The target is an ABM domain-containing protein.

Target sequence: MLGPRHRRARDGVAFAVVIEVDNSREDPEEGRRGLREELLPVLRGLPGFQSAQLMAAHERGLGFACVVFATREQAEELAGWFTVGAVIRPGVTVVRNEVIEVVASA

Starting binder sequence: SEKERIIEEDLREAYGIVRRLRERGYLEIAERAERKARKLERIYEEYRRTGIPSVEEVAEGAREVLLTLRLIDYFYSGAV

Every structure and every conclusion about binding here comes from computational prediction, and none has been measured.

## Trial 1: Thr68, Phe75 and two outlying positions

What happens when the binder changes Tyr26 to Leu, Glu56 to Pro, Thr68 to Asn and Phe75 to Met?

Result: The variant is a much poorer predicted binder, so the starting sequence remains the working design. Thr68 originally rests against target Trp81, and Phe75 against target Leu39, Phe82, Ile88 and Arg89. The variant cannot be placed reliably. Disturbing that packing may hurt, as may putting a proline in binder helix 3.

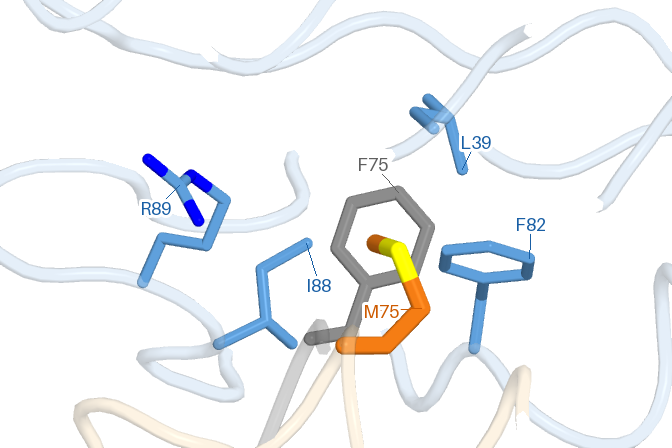
Phe75 to Met, with the old side chain in gray, the new one in orange, and target Leu39, Phe82, Ile88 and Arg89 in blue. Dashes in these pictures mark polar contacts in a single prediction; the description keeps to bonds found in a majority of the models.

## Trial 2: Helix 2 and the preceding loop

How does the binder fare with Tyr26 to Trp, Arg32 to Lys and Ala33 to Glu?

Result: It is a much poorer predicted binder, with no dependable placement. In the working design, Arg32 forms a salt bridge with target Glu77 and a hydrogen bond to the backbone of target Gly80, while Ala33 lies against target Trp81. Lysine may not reproduce arginine's bonding geometry, and glutamate probably fits badly beside the tryptophan ring.

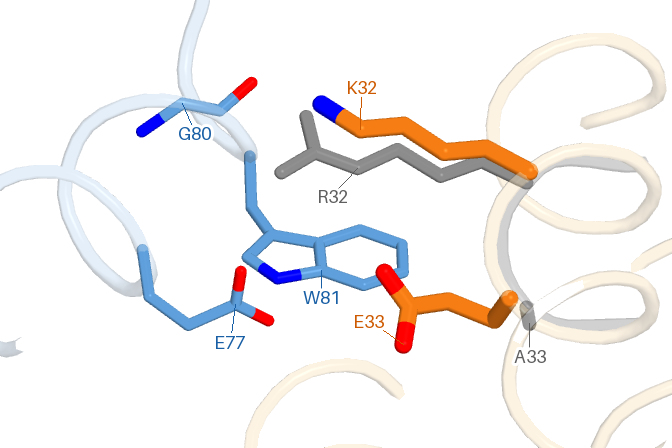
Arg32 to Lys and Ala33 to Glu, overlaid on the earlier pose beside target Glu77, Gly80 and Trp81.

## Trial 3: Along one face of helix 3

Does the binder benefit from Glu64 to Tyr, Leu67 to Phe and Leu71 to Met?

Result: No, this is a poorer predicted binder. Tyr64 keeps the contact with target Pro47, and Phe67 reaches target Val42 as well as Gly45. Met71, however, loses leucine's contacts with target Leu39 and Phe82, and binder Phe75 loses target Arg89. Flexible methionine may fill this hydrophobic patch less well than a branched side chain.

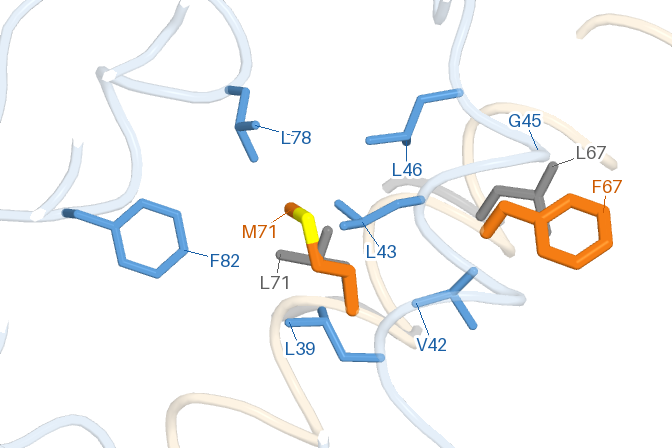
Leu71 to Met and Leu67 to Phe, near target Leu39, Val42, Leu43, Gly45, Leu78 and Phe82.

## Trial 4: A shorter acid

What does changing binder Glu64 to Asp do on its own?

Result: It gives a better predicted binder, which becomes the working design. The mutation keeps the negative charge and shortens this helix 3 side chain by one carbon. Both versions sit against target Pro47, so the contacts do not explain the gain.

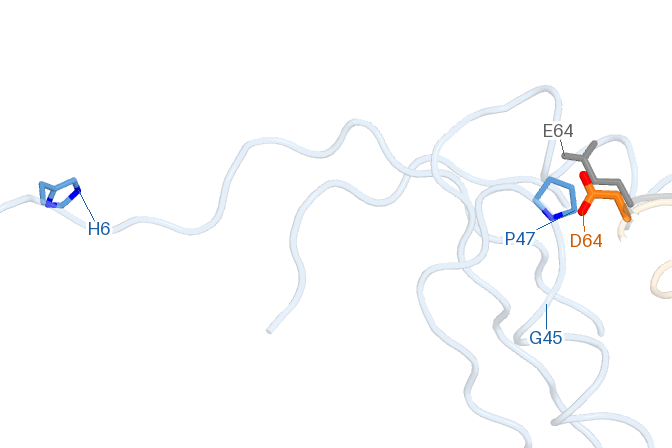
Glu64 to Asp, with target His6, Gly45 and Pro47.

## Trial 5: Charge and size in helix 3

What if the binder takes Asp64 to Arg, Thr68 to Gly and Phe75 to Met?

Result: A much poorer predicted binder emerges. Arg64 only grazes target Pro47, Gly68 gives up target Trp81, and Met75 keeps a backbone hydrogen bond with target Arg89 but no longer nestles against it. Neighbouring binder residues lose contacts too. Glycine can destabilize a helix, which may compound the thinner packing.

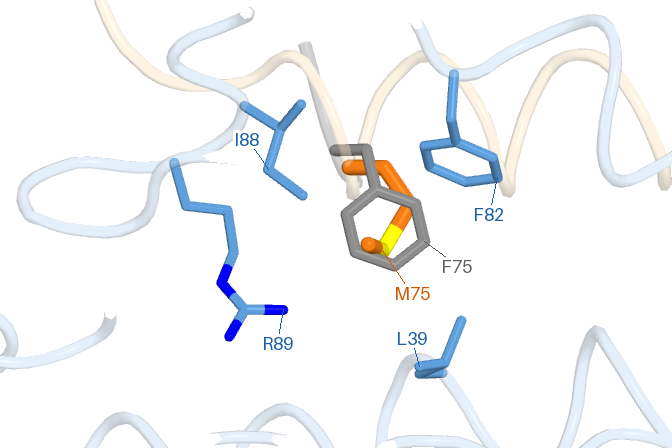
Phe75 to Met, among target Leu39, Phe82, Ile88 and Arg89.

## Trial 6: Leucine at position 32

How does the binder respond to Arg32 to Leu alone?

Result: This single mutation makes a much poorer predicted binder. Leucine still touches target Trp81, but it cannot form the salt bridge with target Glu77 or the hydrogen bond to target Gly80. Hydrophobic contact alone therefore seems insufficient at this helix 2 position.

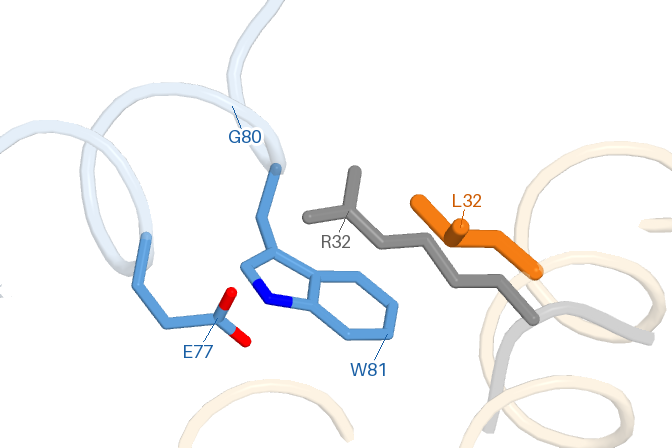
Arg32 to Leu, beside target Glu77, Gly80 and Trp81.

## Trial 7: Conservative swaps in helix 3

What comes of changing binder Leu67 to Ile, Arg70 to Lys, Leu71 to Ile and Tyr74 to Phe?

Result: The combination is a better predicted binder, and all four mutations enter the working design. Both isoleucines reach target Leu46, and Ile71 also picks up target Val42 while leaving Leu78 and Phe82. Lys70 and Phe74 preserve their predecessors' contacts, and binder Leu69 now meets target Trp81. A closer fit around target Leu46 is a plausible reason, though no mutation is tested separately.

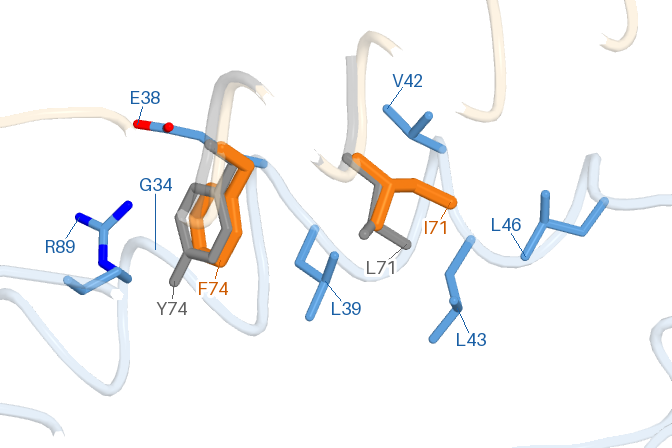
Tyr74 to Phe and Leu71 to Ile, with target Gly34, Glu38, Leu39, Val42, Leu43, Leu46 and Arg89.

## Trial 8: Shifting the charge

Where do Ile29 to Leu, Arg32 to Gln, Lys36 to Glu and Lys70 to Asp leave the binder?

Result: They leave it a much poorer predicted binder, whose position on the target is uncertain. In the working design, Lys36 pairs with target Glu77, so a glutamate there would probably be repelled. The other mutations alter residues that contact target Trp81, Gly80 and Val42, and may share the blame.

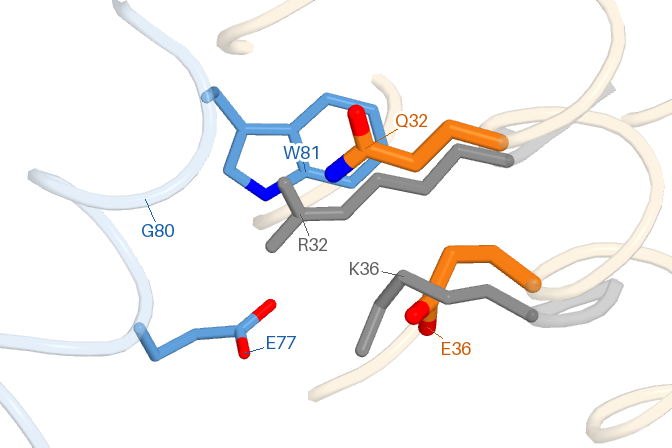
Arg32 to Gln and Lys36 to Glu, overlaid on the earlier pose near target Glu77, Gly80 and Trp81.

## Trial 9: Around the target's Trp81

Is anything gained by changing binder Tyr26 to Phe, Thr68 to Leu and Ile72 to Thr?

Result: The variant is a poorer predicted binder. Position 26 still just brushes target Val87, positions 68 and 72 still meet target Trp81, and Leu68 adds target Glu77. Despite some new contacts elsewhere, binder Leu69 loses target Trp81 and binder Tyr76 loses target Phe82. The smaller, more polar Thr72 may suit this aromatic surface less well.

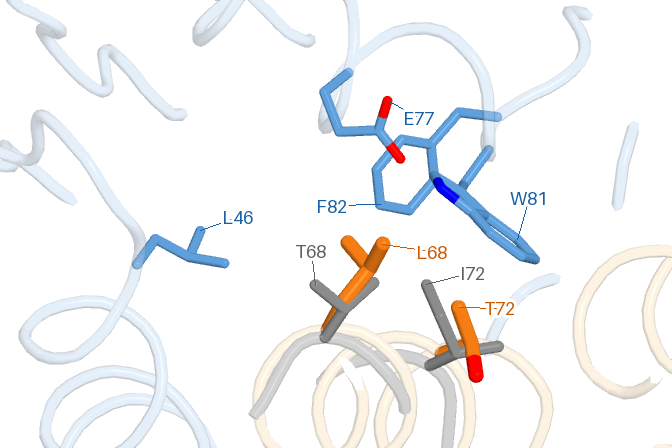
Thr68 to Leu and Ile72 to Thr, with target Leu46, Glu77, Trp81 and Phe82.

## Trial 10: Exchanging polar side chains

What follows from Arg32 to His, Asp64 to Ser and Ser77 to Gln in the binder?

Result: Together they make a poorer predicted binder. His32 loses the hydrogen bond to target Gly80, and Gln77 loses the one to target Arg89. Ser64 lacks the salt bridge to target Arg5 that Asp64 shows in the current working design. Any of these polar losses could contribute.

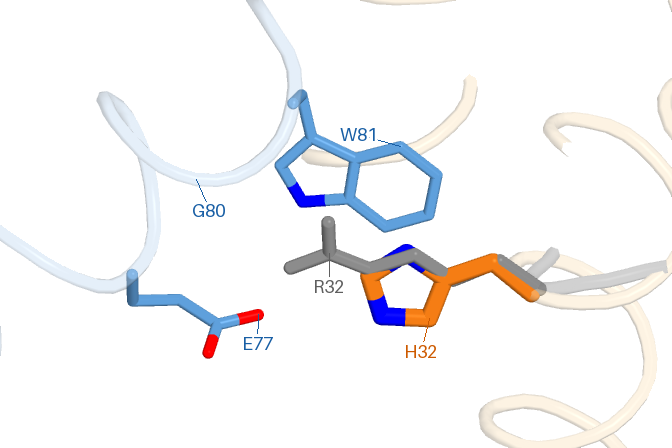
Arg32 to His, next to target Glu77, Gly80 and Trp81.

## Trial 11: The middle of helix 3

How do Ile67 to Asp, Lys70 to Tyr and Ile72 to Val affect the binder?

Result: It becomes a much poorer predicted binder. Asp67 touches target Val42 in place of Gly45 and Leu46, while Tyr70 and Val72 keep their partners. Binder Glu60 gains a salt bridge with target Arg5, but binder Phe75 loses target Arg89. Placing aspartate's charge against a hydrophobic surface is a likely cost.

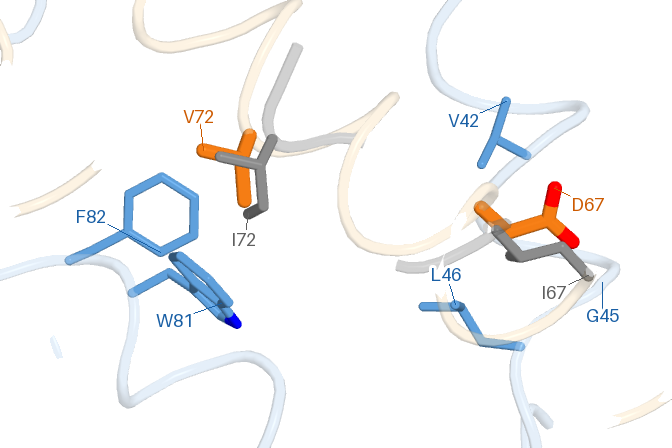
Ile67 to Asp and Ile72 to Val, with target Val42, Gly45, Leu46, Trp81 and Phe82.

## Trial 12: Three lysines and a glutamate

What about changing binder Lys36 to Met, Lys39 to Arg, Glu60 to Tyr and Lys70 to Arg?

Result: This set yields a much poorer predicted binder. Met36 trades the salt bridge with target Glu77 for contact with target Trp81, Tyr60 leaves target Arg5, and binder Phe75 loses target Arg89. Arg39 stays free of the target and Arg70 keeps target Val42, making the missing salt bridge a likelier culprit than either arginine.

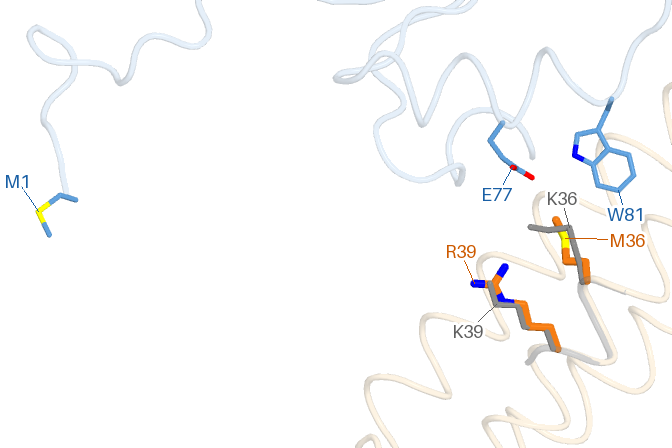
Lys36 to Met and Lys39 to Arg, with target Met1, Glu77 and Trp81.

## Trial 13: A charge reversal in helix 1

Does changing binder Lys3 to Glu matter?

Result: The variant is a roughly equivalent predicted binder, and the working design keeps Lys3. Neither side chain makes lasting contact with the target, which probably explains why the reversal is tolerated.

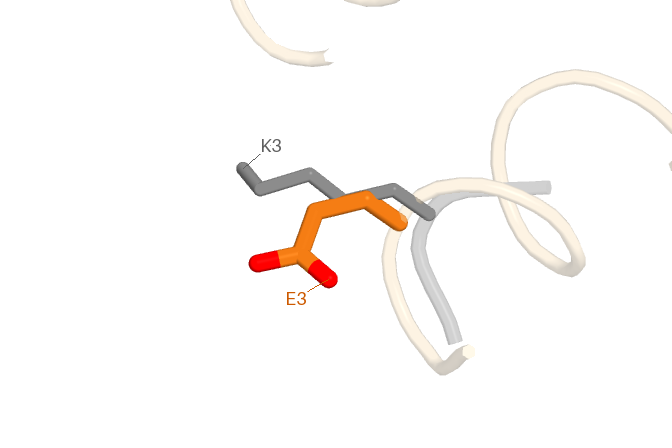
Lys3 to Glu, with no target residue near enough to draw.

## Trial 14: Across helices 2 and 3

How does a binder with Ile29 to Leu, Arg32 to Glu, Val58 to Tyr and Phe74 to Tyr compare?

Result: It is a much poorer predicted binder and has no trustworthy pose. Tyrosine at 74 is compatible with earlier working designs, so suspicion falls more on Glu32. It cannot donate arginine's hydrogen bond to target Gly80 and would bring negative charge near target Glu77.

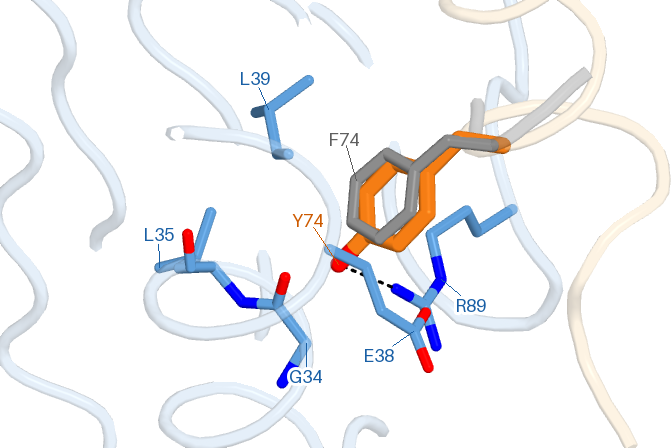
Phe74 to Tyr, among target Gly34, Leu35, Glu38, Leu39 and Arg89.

## Trial 15: At the periphery

What is the effect of Asp10 to Tyr, Tyr26 to Lys and Leu40 to Gln in the binder?

Result: They produce a better predicted binder, and all three join the working design. The faint contacts of Tyr26 with target Val87 and Leu40 with target Leu2 disappear, and none of the new residues consistently touches the target. Elsewhere, binder Arg63 gains a hydrogen bond to the backbone of target Gly45, and binder Ala79 meets target Ile88. The benefit may be indirect, since the mutated residues' own contacts do not explain it.

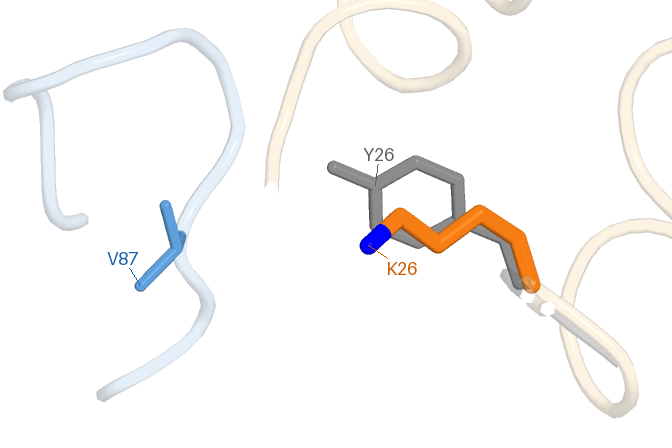
Tyr26 to Lys, with target Val87.

## Trial 16: Rearranging the aromatics

What happens with binder mutations Arg63 to Trp, Ile72 to Phe, Phe74 to Glu and Phe75 to Tyr?

Result: The outcome is a much poorer predicted binder, sitting in a shifted pose. Trp63 loses the bond to target Gly45, and Glu74 abandons target Gly34, Glu38, Leu39 and Arg89. Phe72 reaches further across the target and Tyr75 bonds to the backbone of target Ile88, but binder Ile67 comes away from its partners. Added bulk and the missing ring at 74 may together unseat helix 3.

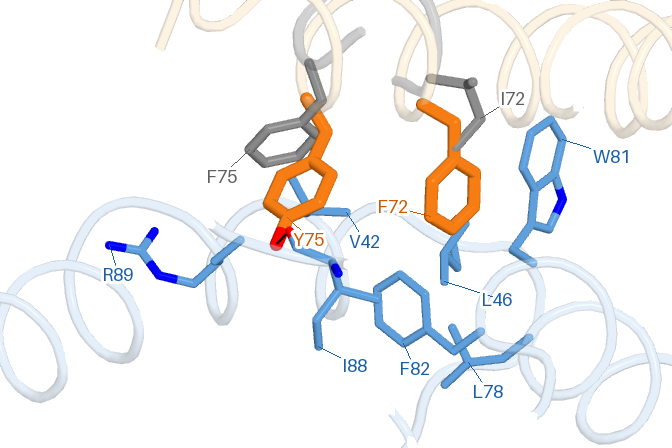
Phe75 to Tyr and Ile72 to Phe, with the old binder overlaid on the new pose near target Val42, Leu46, Trp81, Phe82 and Ile88.

## Trial 17: Rings for basic residues

How does the binder do with Arg32 to His, Arg63 to Tyr and Lys70 to Trp?

Result: This is a much poorer predicted binder. His32 stays against target Trp81 and Trp70 against target Val42, but the arginines' hydrogen bonds to target Gly80 and Gly45 vanish. Rings seem to be poor substitutes for these long hydrogen bond donors.

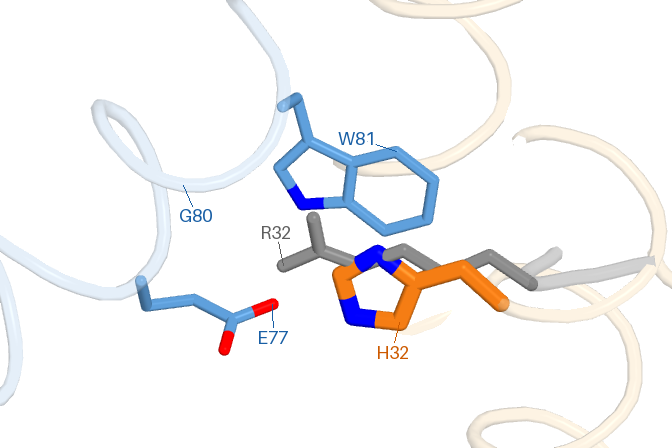
Arg32 to His, with target Glu77, Gly80 and Trp81.

## What the predictions favor

The best design is the working design from trial 15, a much better predicted binder than the start. It carries Asp10 to Tyr, Tyr26 to Lys, Leu40 to Gln, Glu64 to Asp, Leu67 to Ile, Arg70 to Lys, Leu71 to Ile and Tyr74 to Phe.

Final binder sequence: SEKERIIEEYLREAYGIVRRLRERGKLEIAERAERKARKQERIYEEYRRTGIPSVEEVAEGARDVLITLKIIDFFYSGAV

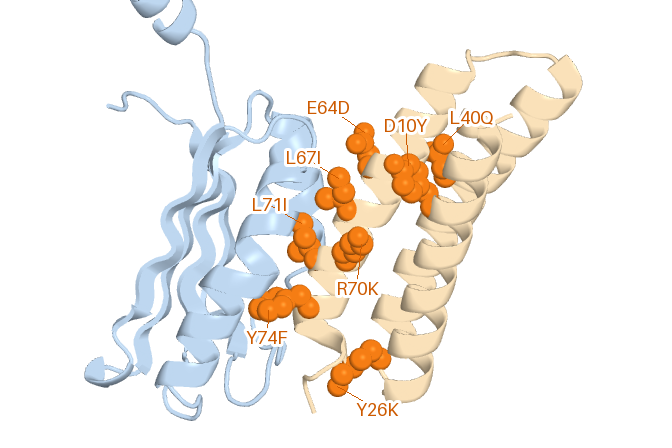
The final complex, with the target in pale blue, the binder in pale orange and side chains that differ from the start as orange spheres.

The predictions favor a hydrophobic face on binder helix 3. Isoleucines at 67 and 71 cover the target patch around Val42 and Leu46, while aromatic rings at 74, 75 and 76 together engage target Leu39, Phe82, Ile88 and Arg89. Binder Ile29, Ala33, Thr68, Leu69 and Ile72 gather around target Trp81.

Around that core, they favor specific polar partners: Arg32 for the backbone of target Gly80, Lys36 for target Glu77, Arg63 for the backbone of target Gly45, and the short Asp64 beside target Pro47. Of these preferences, only those at 32 and 64 rest on single mutations.

Every variant that replaces binder Arg32 is a poorer predicted binder. Combined mutations also argue, less directly, against acids at binder positions 33, 36, 67 and 74, methionine at 71 or 75, and glycine or proline within helix 3.